Editing an antibody Fv against a DUF4326 protein

The target was a DUF4326 domain-containing protein from Actinomycetes.

Target sequence: MMAKRIQMSRQHPWRADNPDAVRVDRNTKWGNPFRVGVNAFNRANAVDQFREMVMRPGRSFGGFREQVRTDLAGRDLACWCPLDQPRHADVLLEIANS

Starting Fv, numbered sequentially along each chain: VH: EVQLQESGAELMKPGASVKISCKATGYSLTPFFIEWIKQRPGHSLEWIGEIILWFDKIYYNEKVKGKVTFTADASSNTAYMQLSSLTSEDSAVYYCARGVSTIAYWGQGTTLTVSS VL: DIELTQSPATLSVTPGDSVSLSCRASQSVSNYLHWYQQKSHESPRLLIKYANKLHSGIPSRFSGSGSGTDFTLSINSVETEDFGVYFCQQEISDEYTFGGGTKLDIK

Backbone model:
């Protein structure tokens, strides 16, 4: 699988180095709605809740998963979090390229 | 953590409309999911439908066609269910509940009594 | 709609007894089957999710098993606070349904 996560940075020209990457941060429709300290216990919990939400059976999230496949398949996904930690973008990559 | 507070009991006449509120504390309603569930005395739970704020989607049980309308106000963390053209069959306890996948957080219920 | 049939309708037991409650689906719901407890004048409480996963804060005397169409909620050594009504609920379809409930009464 060629698609990967890209770490966004204010200090480096990540977009220039990755012109085809799609942002999946909180300010996009692909963002993780679960925030540590608000509705998630910690980062891993926020990702687990995201997975439960988007893997929900039926048309509520079947349409979302189809949109992920249509729009994100084969694309690198950009978010702010360090690459060595679990992120909702990993869930999106899994859906998009399966 | 999540607390759902519903509006108080309602006594209504047939033909009227009522709006039940569900205020969330401890969590933002955006982006979460509100389920609405009906329970008549001595009966099982009946799913009325859901509003999914993250996707701006509303789903109603087919059995409640034209009976209910869901709305939400993200700035006040409050969801609403309006029931119209009330009949005695609408007399029930109405729960709002929050689920991501499972329905884990329930409001206390709003008792609606419809009688002449 | 997926119909969930619970049996028995009522089960009378003495505290300390172990019991099993059945939920049968009209078609496969895979493991998207959840169990709730409702005590008199209270909101439902989630007990078991995804057929066999104990929800946080629920005593370990509760357990769930099954997949597909046949599911069981078991209570090992019933306590007095366990009396009430138990509902199963399927999440596989877009129109969620609940079973008719099993009332657990004191004998």
């Amino acid at each position: 699988m060629m698609a990967k996560r890209i770490q966004m940075s204010r200090q480096h020209p990540w977009r220039a180095d990755n012109p085809d990457a799609v942002r999946v941060d909180r300010n996009t429709k692909w963002g993780n709605p679960f925030r540590v300290g608000v509705n998630a216990f910690n980062r891993a919990n926020a990702v687990d809740q995201f997975r439960e939400m988007v893997m929900r059976p039926g048309r509520s999230f079947g349409g979302f998963r189809e949109q992920v496949r249509t729009d994100l398949a084969g694309r690198d996904l950009a978010c702010w979090c360090p690459l060595d930690q679990p992120r909702h973008a990993d869930v999106l990559l899994e859906i998009a390229n399966s | 953590e999540v607390q759902l507070q519903e509006s108080g009991a309602e006594l209504m006449k047939p033909g009227a409309s009522v709006k039940i509120s569900c205020k969330a504390t401890g969590y933002s309603l955006t982006p979460f999911f509100i389920e609405w569930i009906k329970q008549r005395p001595g009966h099982s739970l009946e799913w009325i439908g859901e509003i999914i704020l993250w996707f701006d989607k509303i789903y109603y049980n087919e059995k409640v066609k034209g009976k209910v309308t869901f709305t939400a106000d993200a700035s006040s963390n409050t969801a609403y269910m309006q029931l119209s053209s009330l009949t005695s069959e609408d007399s029930a306890v109405y729960y709002c509940a929050r689920g991501v996948s499972t329905i884990a957080y329930w409001g206390q219920g709003t008792t609606l009594t419809v009688s002449s | 709609d997926i119909e969930l049939t619970q049996s028995p309708a009522t089960l009378s037991v003495t505290p300390g007894d172990s019991v099993s409650l059945s939920c049968r689906a009209s078609q496969s719901v895979s493991n998207y089957l959840h169990w709730y407890q409702q005590k008199s004048h209270e909101s439902p409480r989630l007990l078991i999710k995804y057929a066999n996963k104990l929800h946080s804060g629920i005593p370990s005397r509760f357990s769930g098993s099954g997949s597909g169409t046949d599911f069981t909620l078991s209570i090992n050594s019933v306590e007095t606070e366990d009396f009430g009504v138990y509902f199963c609920q399927q999440e596989i379809s877009d129109e969620y349904t609940f079973g008719g409930g099993t009332k657990l009464d004191i004998k």

All structures and binding outcomes here were computed, and none was measured in an experiment.

Design 1. The edits were heavy-chain W54Y in CDR-H2 and light-chain I92Y in CDR-L3. The tryptophan had rested against target P33, and the isoleucine against target P57. Introducing the pair gave essentially no shift in predicted binding, so the starting Fv remained the working design. Y54 still met P33, but Y92 only grazed P57, and the salt bridge from heavy-chain E35 to target R56 disappeared. A smaller aromatic ring seemed sufficient to cover P33.

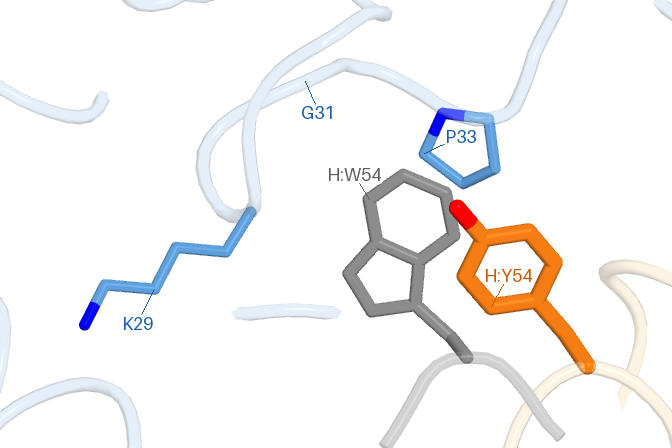
Heavy-chain W54Y near target K29, G31 and P33, with the old side chain gray, the new one orange and target residues blue. Only one of the repeated predictions is pictured each time, with dashes for its possible hydrogen bonds; the description keeps to bonds found in a majority of the models.

Design 2. Heavy-chain F55Y added a hydroxyl to a CDR-H2 ring that lay against target F61 and F64. With this edit, the Fv was predicted to bind about as tightly, and the working design stayed unchanged. The tyrosine kept both aromatic partners, suggesting that the hydroxyl was tolerated but added little. Light-chain E91 gained a salt bridge to target R56 without evident benefit.

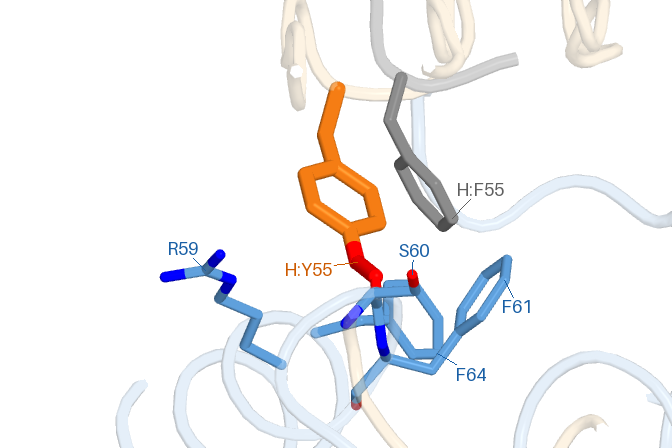
Heavy-chain F55Y beside target R59, S60, F61 and F64.

Design 3. Heavy-chain F32Y in CDR-H1 came with light-chain Y96K in CDR-L3. F32 had made no consistent target contact, while Y96 had hydrogen-bonded to target R56. The Fv bearing both edits was predicted to engage the target more tightly and became the working design. Heavy-chain Y32 settled against target F34 and N39, hydrogen-bonding to the N39 backbone and to target Q49. K96 put a positive charge near R56, normally a cost, but light-chain E91 and E95 gained salt bridges to target R56 and R59, respectively, and light-chain Y50 met target E52. The tyrosine offered a plausible explanation, although neither edit was tested alone.

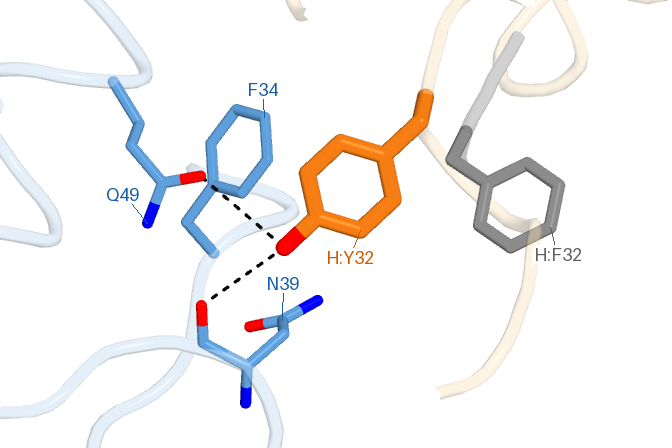
Heavy-chain F32Y with target F34, N39 and Q49.

Design 4. Heavy-chain Y32F removed the hydroxyl from the residue bonded to target N39 and Q49, while heavy-chain K57L replaced a CDR-H2 lysine with no regular target partner. This variant was a weaker predicted binder than the working design and was dropped. F32 still lay against target F34 and N39 but lost the hydrogen bonds, and L57 merely brushed target S60. The missing hydroxyl may have mattered, though the leucine could have contributed.

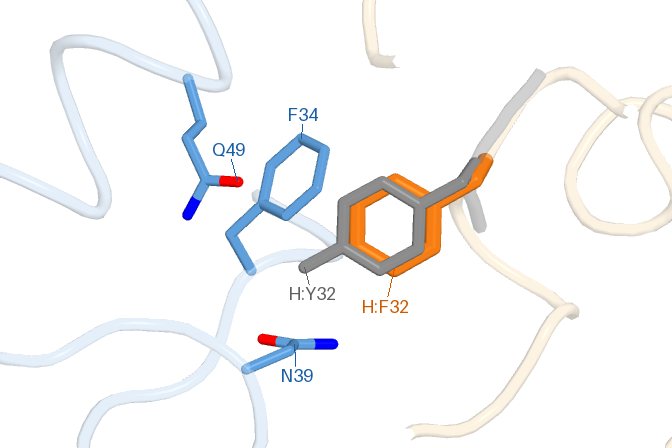
Heavy-chain Y32F beside target F34, N39 and Q49.

Design 5. Heavy-chain E35R reversed the charge of a CDR-H1 residue that formed a salt bridge with target R56. Introducing it brought a decline in predicted binding, and it was not kept. The new arginine sat close to R56, so repulsion had probably replaced attraction. The bridge from light-chain E95 to target R59 was also lost.

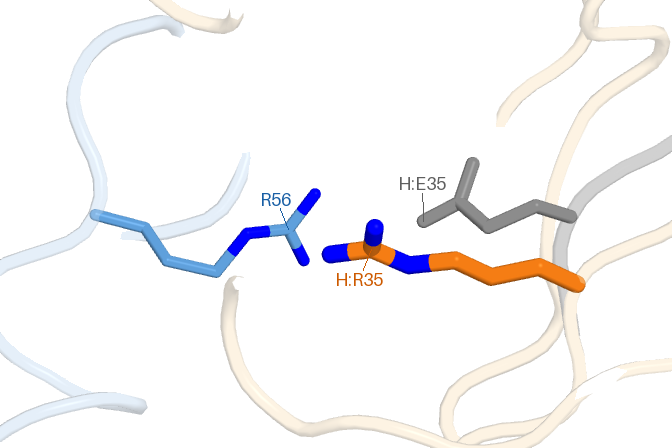
Heavy-chain E35R next to target R56.

Design 6. Heavy-chain F55N was paired with heavy-chain T102H in CDR-H3. F55 had contacted target F61 and F64, and T102 had made side-chain and backbone hydrogen bonds to target E52. With these edits, the modelled Fv appeared to bind more tightly and became the working design. N55 only skimmed target S60, H102 kept a hydrogen bond to E52, and heavy-chain W54 now reached F64. Shrinking residue 55 may have let its neighbour settle onto the hydrophobic patch, but the edits' effects could not be separated.

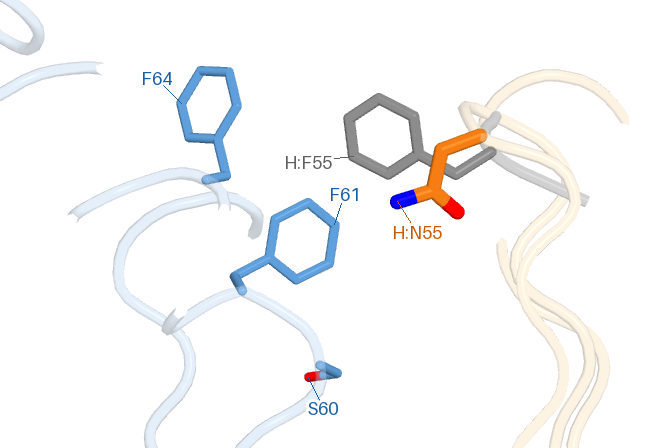
Heavy-chain F55N with target S60, F61 and F64.

Design 7. Heavy-chain P31R replaced a CDR-H1 proline nestled against target P33 and F34. The Fv bearing it was predicted to engage the target less tightly than the working design, so proline stayed. R31 touched P33 but not F34, and adjacent heavy-chain Y32 traded its bonds to target Q49 and the N39 backbone for a different bond to N39. The compact, rigid proline may have helped position this loop.

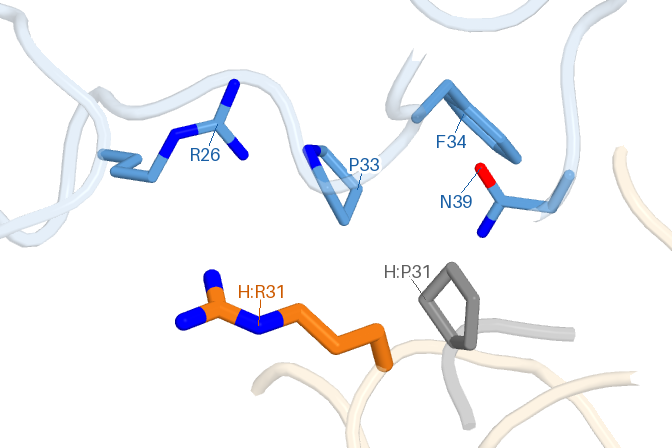
Heavy-chain P31R near target R26, P33, F34 and N39.

Design 8. Heavy-chain S101F enlarged a CDR-H3 residue that sat against target E52. This variant was computed to be a weaker binder and was set aside. F101 reached target Q49 as well as E52, but heavy-chain V100 lost target F34, and heavy-chain Y32 lost its bond to the target N39 backbone. The bulky ring probably made its new contact at its neighbours' expense.

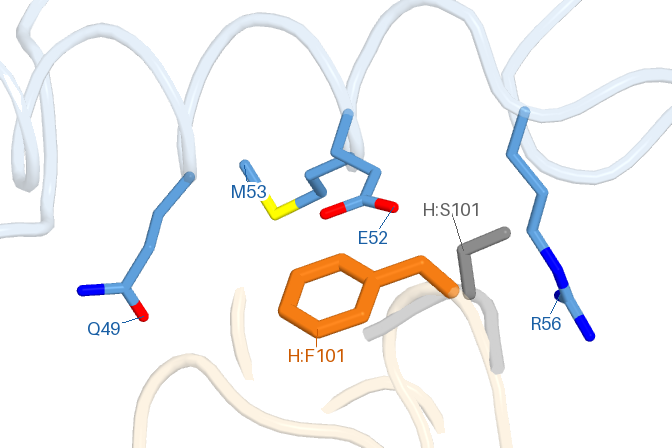
Heavy-chain S101F among target Q49, E52, M53 and R56.

Design 9. Heavy-chain H102N accompanied light-chain K96D. The histidine had hydrogen-bonded to target E52, and the lysine had lain near target R56. Introducing both produced a large decline in predicted binding, and neither was kept. N102 scarcely reached E52, while D96 formed a salt bridge with target R59 and light-chain D94 lost its own. Either the weakened E52 contact or the rearranged charge pairing could have outweighed relief of the apparent repulsion.

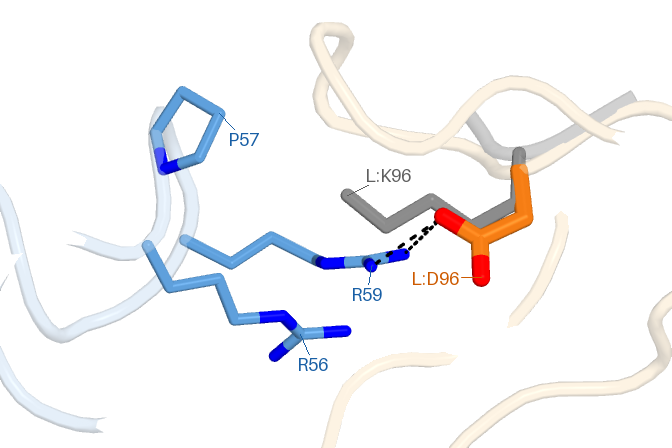
Light-chain K96D with target R56, P57 and R59.

Design 10. Heavy-chain E35S exchanged an acid paired with target R56 for a small, neutral residue. With it, the Fv was predicted to bind about as tightly, leaving the working design in place. S35 had no lasting target contact, and heavy-chain Y32 lost its hydrogen bonds, while heavy-chain S101 gained contact with R56. The E35 bridge therefore seemed dispensable, perhaps because other acids still met R56. The result also cautioned against treating the Y32 bonds as essential.

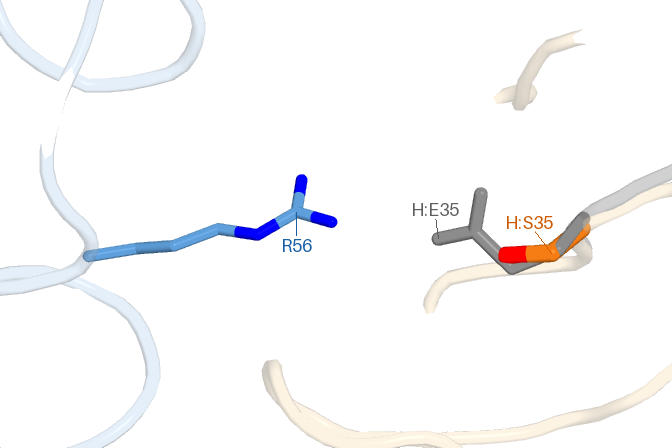
Heavy-chain E35S next to target R56.

Design 11. The edits were heavy-chain F33S in CDR-H1 and heavy-chain W54F. F33 had touched target M53, R56 and F61, while W54 had covered target P33, M53, V54, F61 and F64. The Fv bearing both was expected to engage the target about as tightly as the working design, which was retained. S33 hydrogen-bonded to R56, F54 kept all the tryptophan's partners except V54, and heavy-chain E35 lost its salt bridge. The new polar contact may have offset some lost packing.

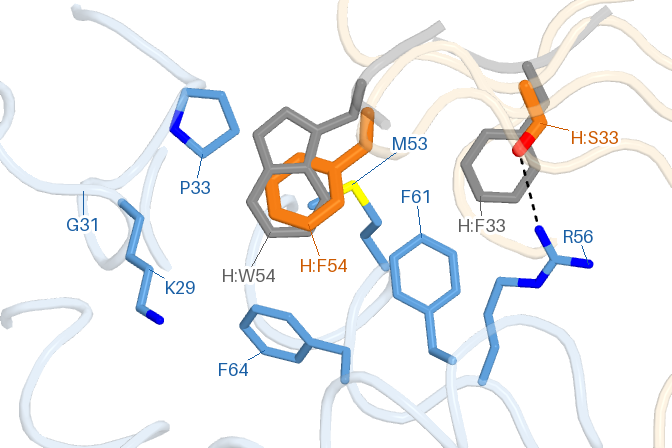
Heavy-chain W54F and F33S with target residues including P33, M53, R56, F61 and F64.

Design 12. Heavy-chain E50T removed a CDR-H2 acid that formed a salt bridge with target R56. This variant was a far weaker predicted binder and was discarded. T50 found no stable target partner, and heavy-chain Y32 lost its hydrogen bonds. Since those bonds had also vanished in design 10 without a penalty, loss of the glutamate's own interaction was the likelier cause.

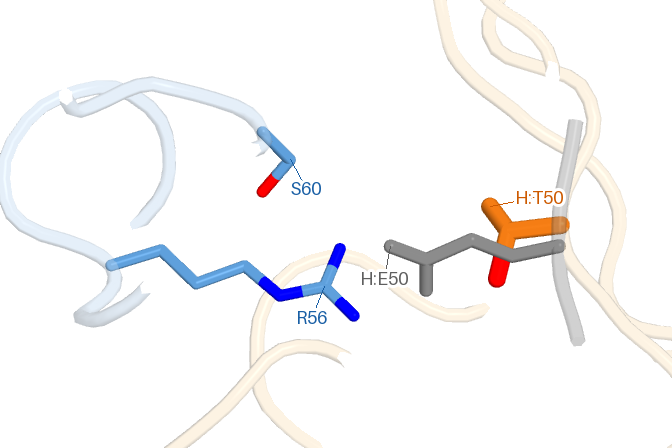
Heavy-chain E50T near target R56 and S60.

Design 13. Light-chain Y50S in CDR-L2 came with light-chain D94N in CDR-L3. Y50 had leaned on target E52, while D94 had held target R59 through packing, a salt bridge and a hydrogen bond to its backbone. Introducing the pair caused a steep fall in predicted binding, so both were dropped. S50 lost E52, and N94 preserved the packing and hydrogen bond but not the salt bridge. The missing ring, the missing charge or both could have been responsible.

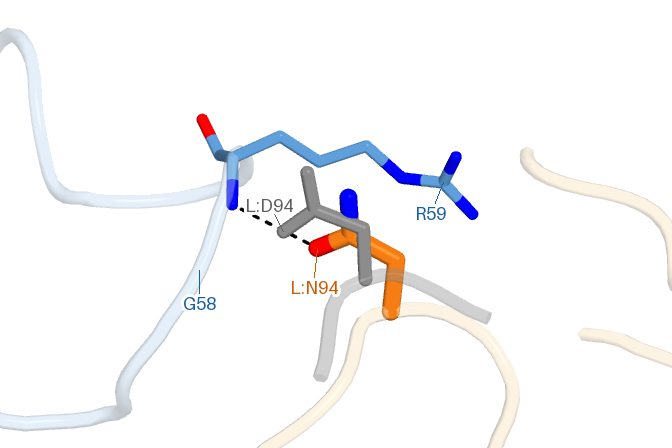
Light-chain D94N beside target G58 and R59.

Design 14. Heavy-chain E50D shortened the acid paired with target R56 by one methylene group. With this edit, the modelled Fv appeared to bind far less tightly, and glutamate stayed. D50 still formed the salt bridge, and heavy-chain N55 gained a hydrogen bond to the target S60 backbone, so the contacts did not explain the loss. Together with E50T, the result suggested that reach and geometry mattered as well as charge.

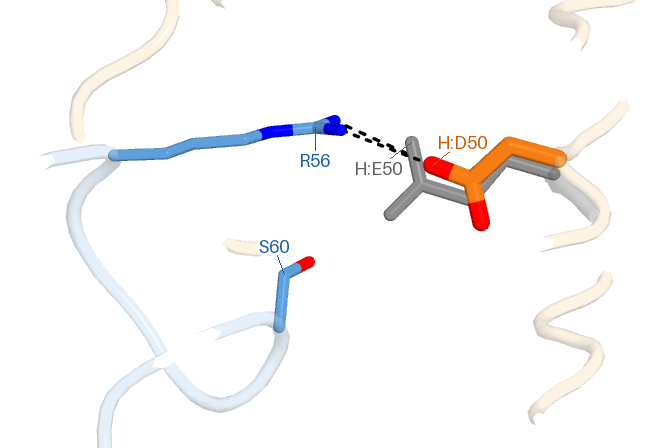
Heavy-chain E50D near target R56 and S60.

Design 15. Heavy-chain Y32F and light-chain K96Y restored the starting residues at both positions. Y32 had touched target F34 and bonded to target N39 and Q49, while K96 had sat near target R56. The Fv bearing these reversions was predicted to engage the target less tightly and was not adopted. F32 kept its packing without the hydrogen bonds, while Y96 lay against R56 and hydrogen-bonded to it. As in design 4, a decline accompanied removal of the hydroxyl at position 32, but a second edit again left the cause uncertain.

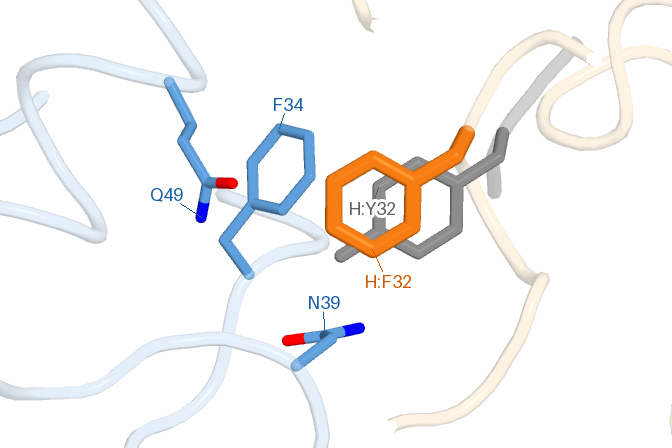
Heavy-chain Y32F with target F34, N39 and Q49.

Design 16. Heavy-chain H102G and light-chain Y50W both altered partners of target E52, which had hydrogen-bonded to the histidine and rested against the tyrosine. This variant was computed to be a much weaker binder and was rejected. W50 still met E52, but G102 made no dependable contact, and packing against target F34, N39 and P57 was reduced elsewhere. Glycine may have loosened CDR-H3, or the larger tryptophan may have shifted the interface.

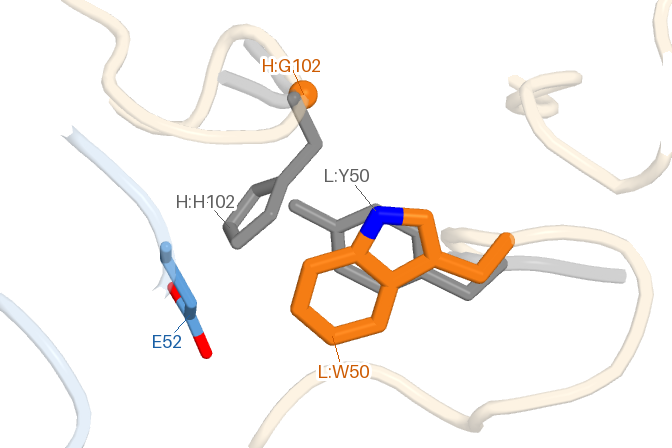
Light-chain Y50W and heavy-chain H102G around target E52.

Design 17. Heavy-chain W54Y, this time alone, replaced the ring spanning target P33, M53, V54, F61 and F64. Introducing it improved predicted binding, and this became the working design. Y54 kept only P33, M53 and F61, so the contacts did not account for the gain. A smaller ring may have fitted more comfortably. The same edit had brought no gain in design 1, but there it came with light-chain I92Y and had phenylalanine at neighbouring heavy-chain position 55.

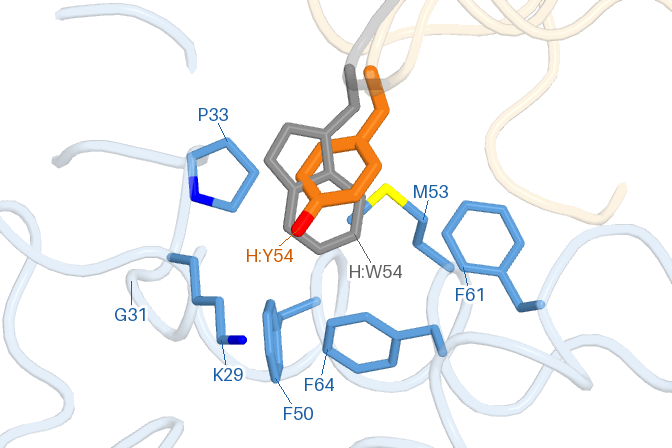
Heavy-chain W54Y with target residues including P33, M53, F61 and F64.

The best design overall was design 17, which carried heavy-chain F32Y, W54Y, F55N and T102H together with light-chain Y96K. Its predicted binding was far better than that of the starting Fv, and its interface was modelled with confidence.

Final sequence: VH: EVQLQESGAELMKPGASVKISCKATGYSLTPYFIEWIKQRPGHSLEWIGEIILYNDKIYYNEKVKGKVTFTADASSNTAYMQLSSLTSEDSAVYYCARGVSHIAYWGQGTTLTVSS VL: DIELTQSPATLSVTPGDSVSLSCRASQSVSNYLHWYQQKSHESPRLLIKYANKLHSGIPSRFSGSGSGTDFTLSINSVETEDFGVYFCQQEISDEKTFGGGTKLDIK

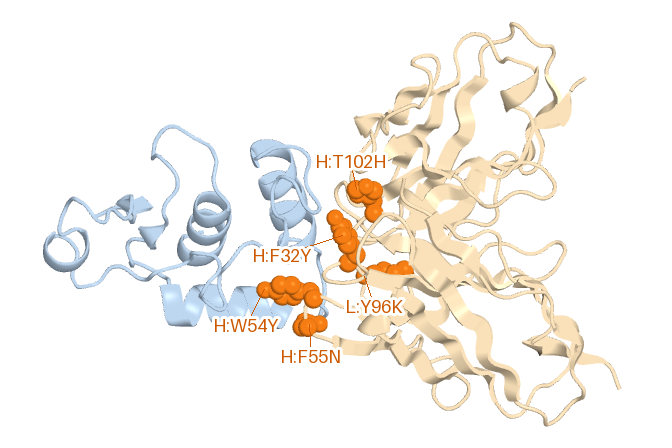
The whole final complex, with the target pale blue, the Fv pale orange and side chains that differ from the start shown as orange spheres.

The predictions favored a binder that met the target's loop arginines with well-placed acids. Target R56 paired with heavy-chain E35, heavy-chain E50 and light-chain E91, and target R59 with light-chain D94. These acids were not equivalent: heavy-chain position 50 needed glutamate over aspartate or threonine, whereas position 35 accepted serine but not arginine.

On the hydrophobic surface formed by target P33, F34, M53 and F61, the predictions favored proline at heavy-chain 31 and tyrosine at heavy-chain 54, supported by heavy-chain F33 and V100, although F33 was replaceable in one pairing. Evidence from paired edits also supported tyrosine at heavy-chain 32 for target N39 and Q49, tyrosine at light-chain 50 for target E52, and asparagine at heavy-chain 55. Light-chain K96 and heavy-chain H102 belonged to favored pairs, but neither was isolated, and H102 was not among the final steady contacts.

The predictions argued against arginine at heavy-chain 31 or 35, a bulky ring at heavy-chain 101, a shorter side chain at heavy-chain 50, and combinations that stripped target E52 of a partner or broke the bridge between light-chain D94 and target R59.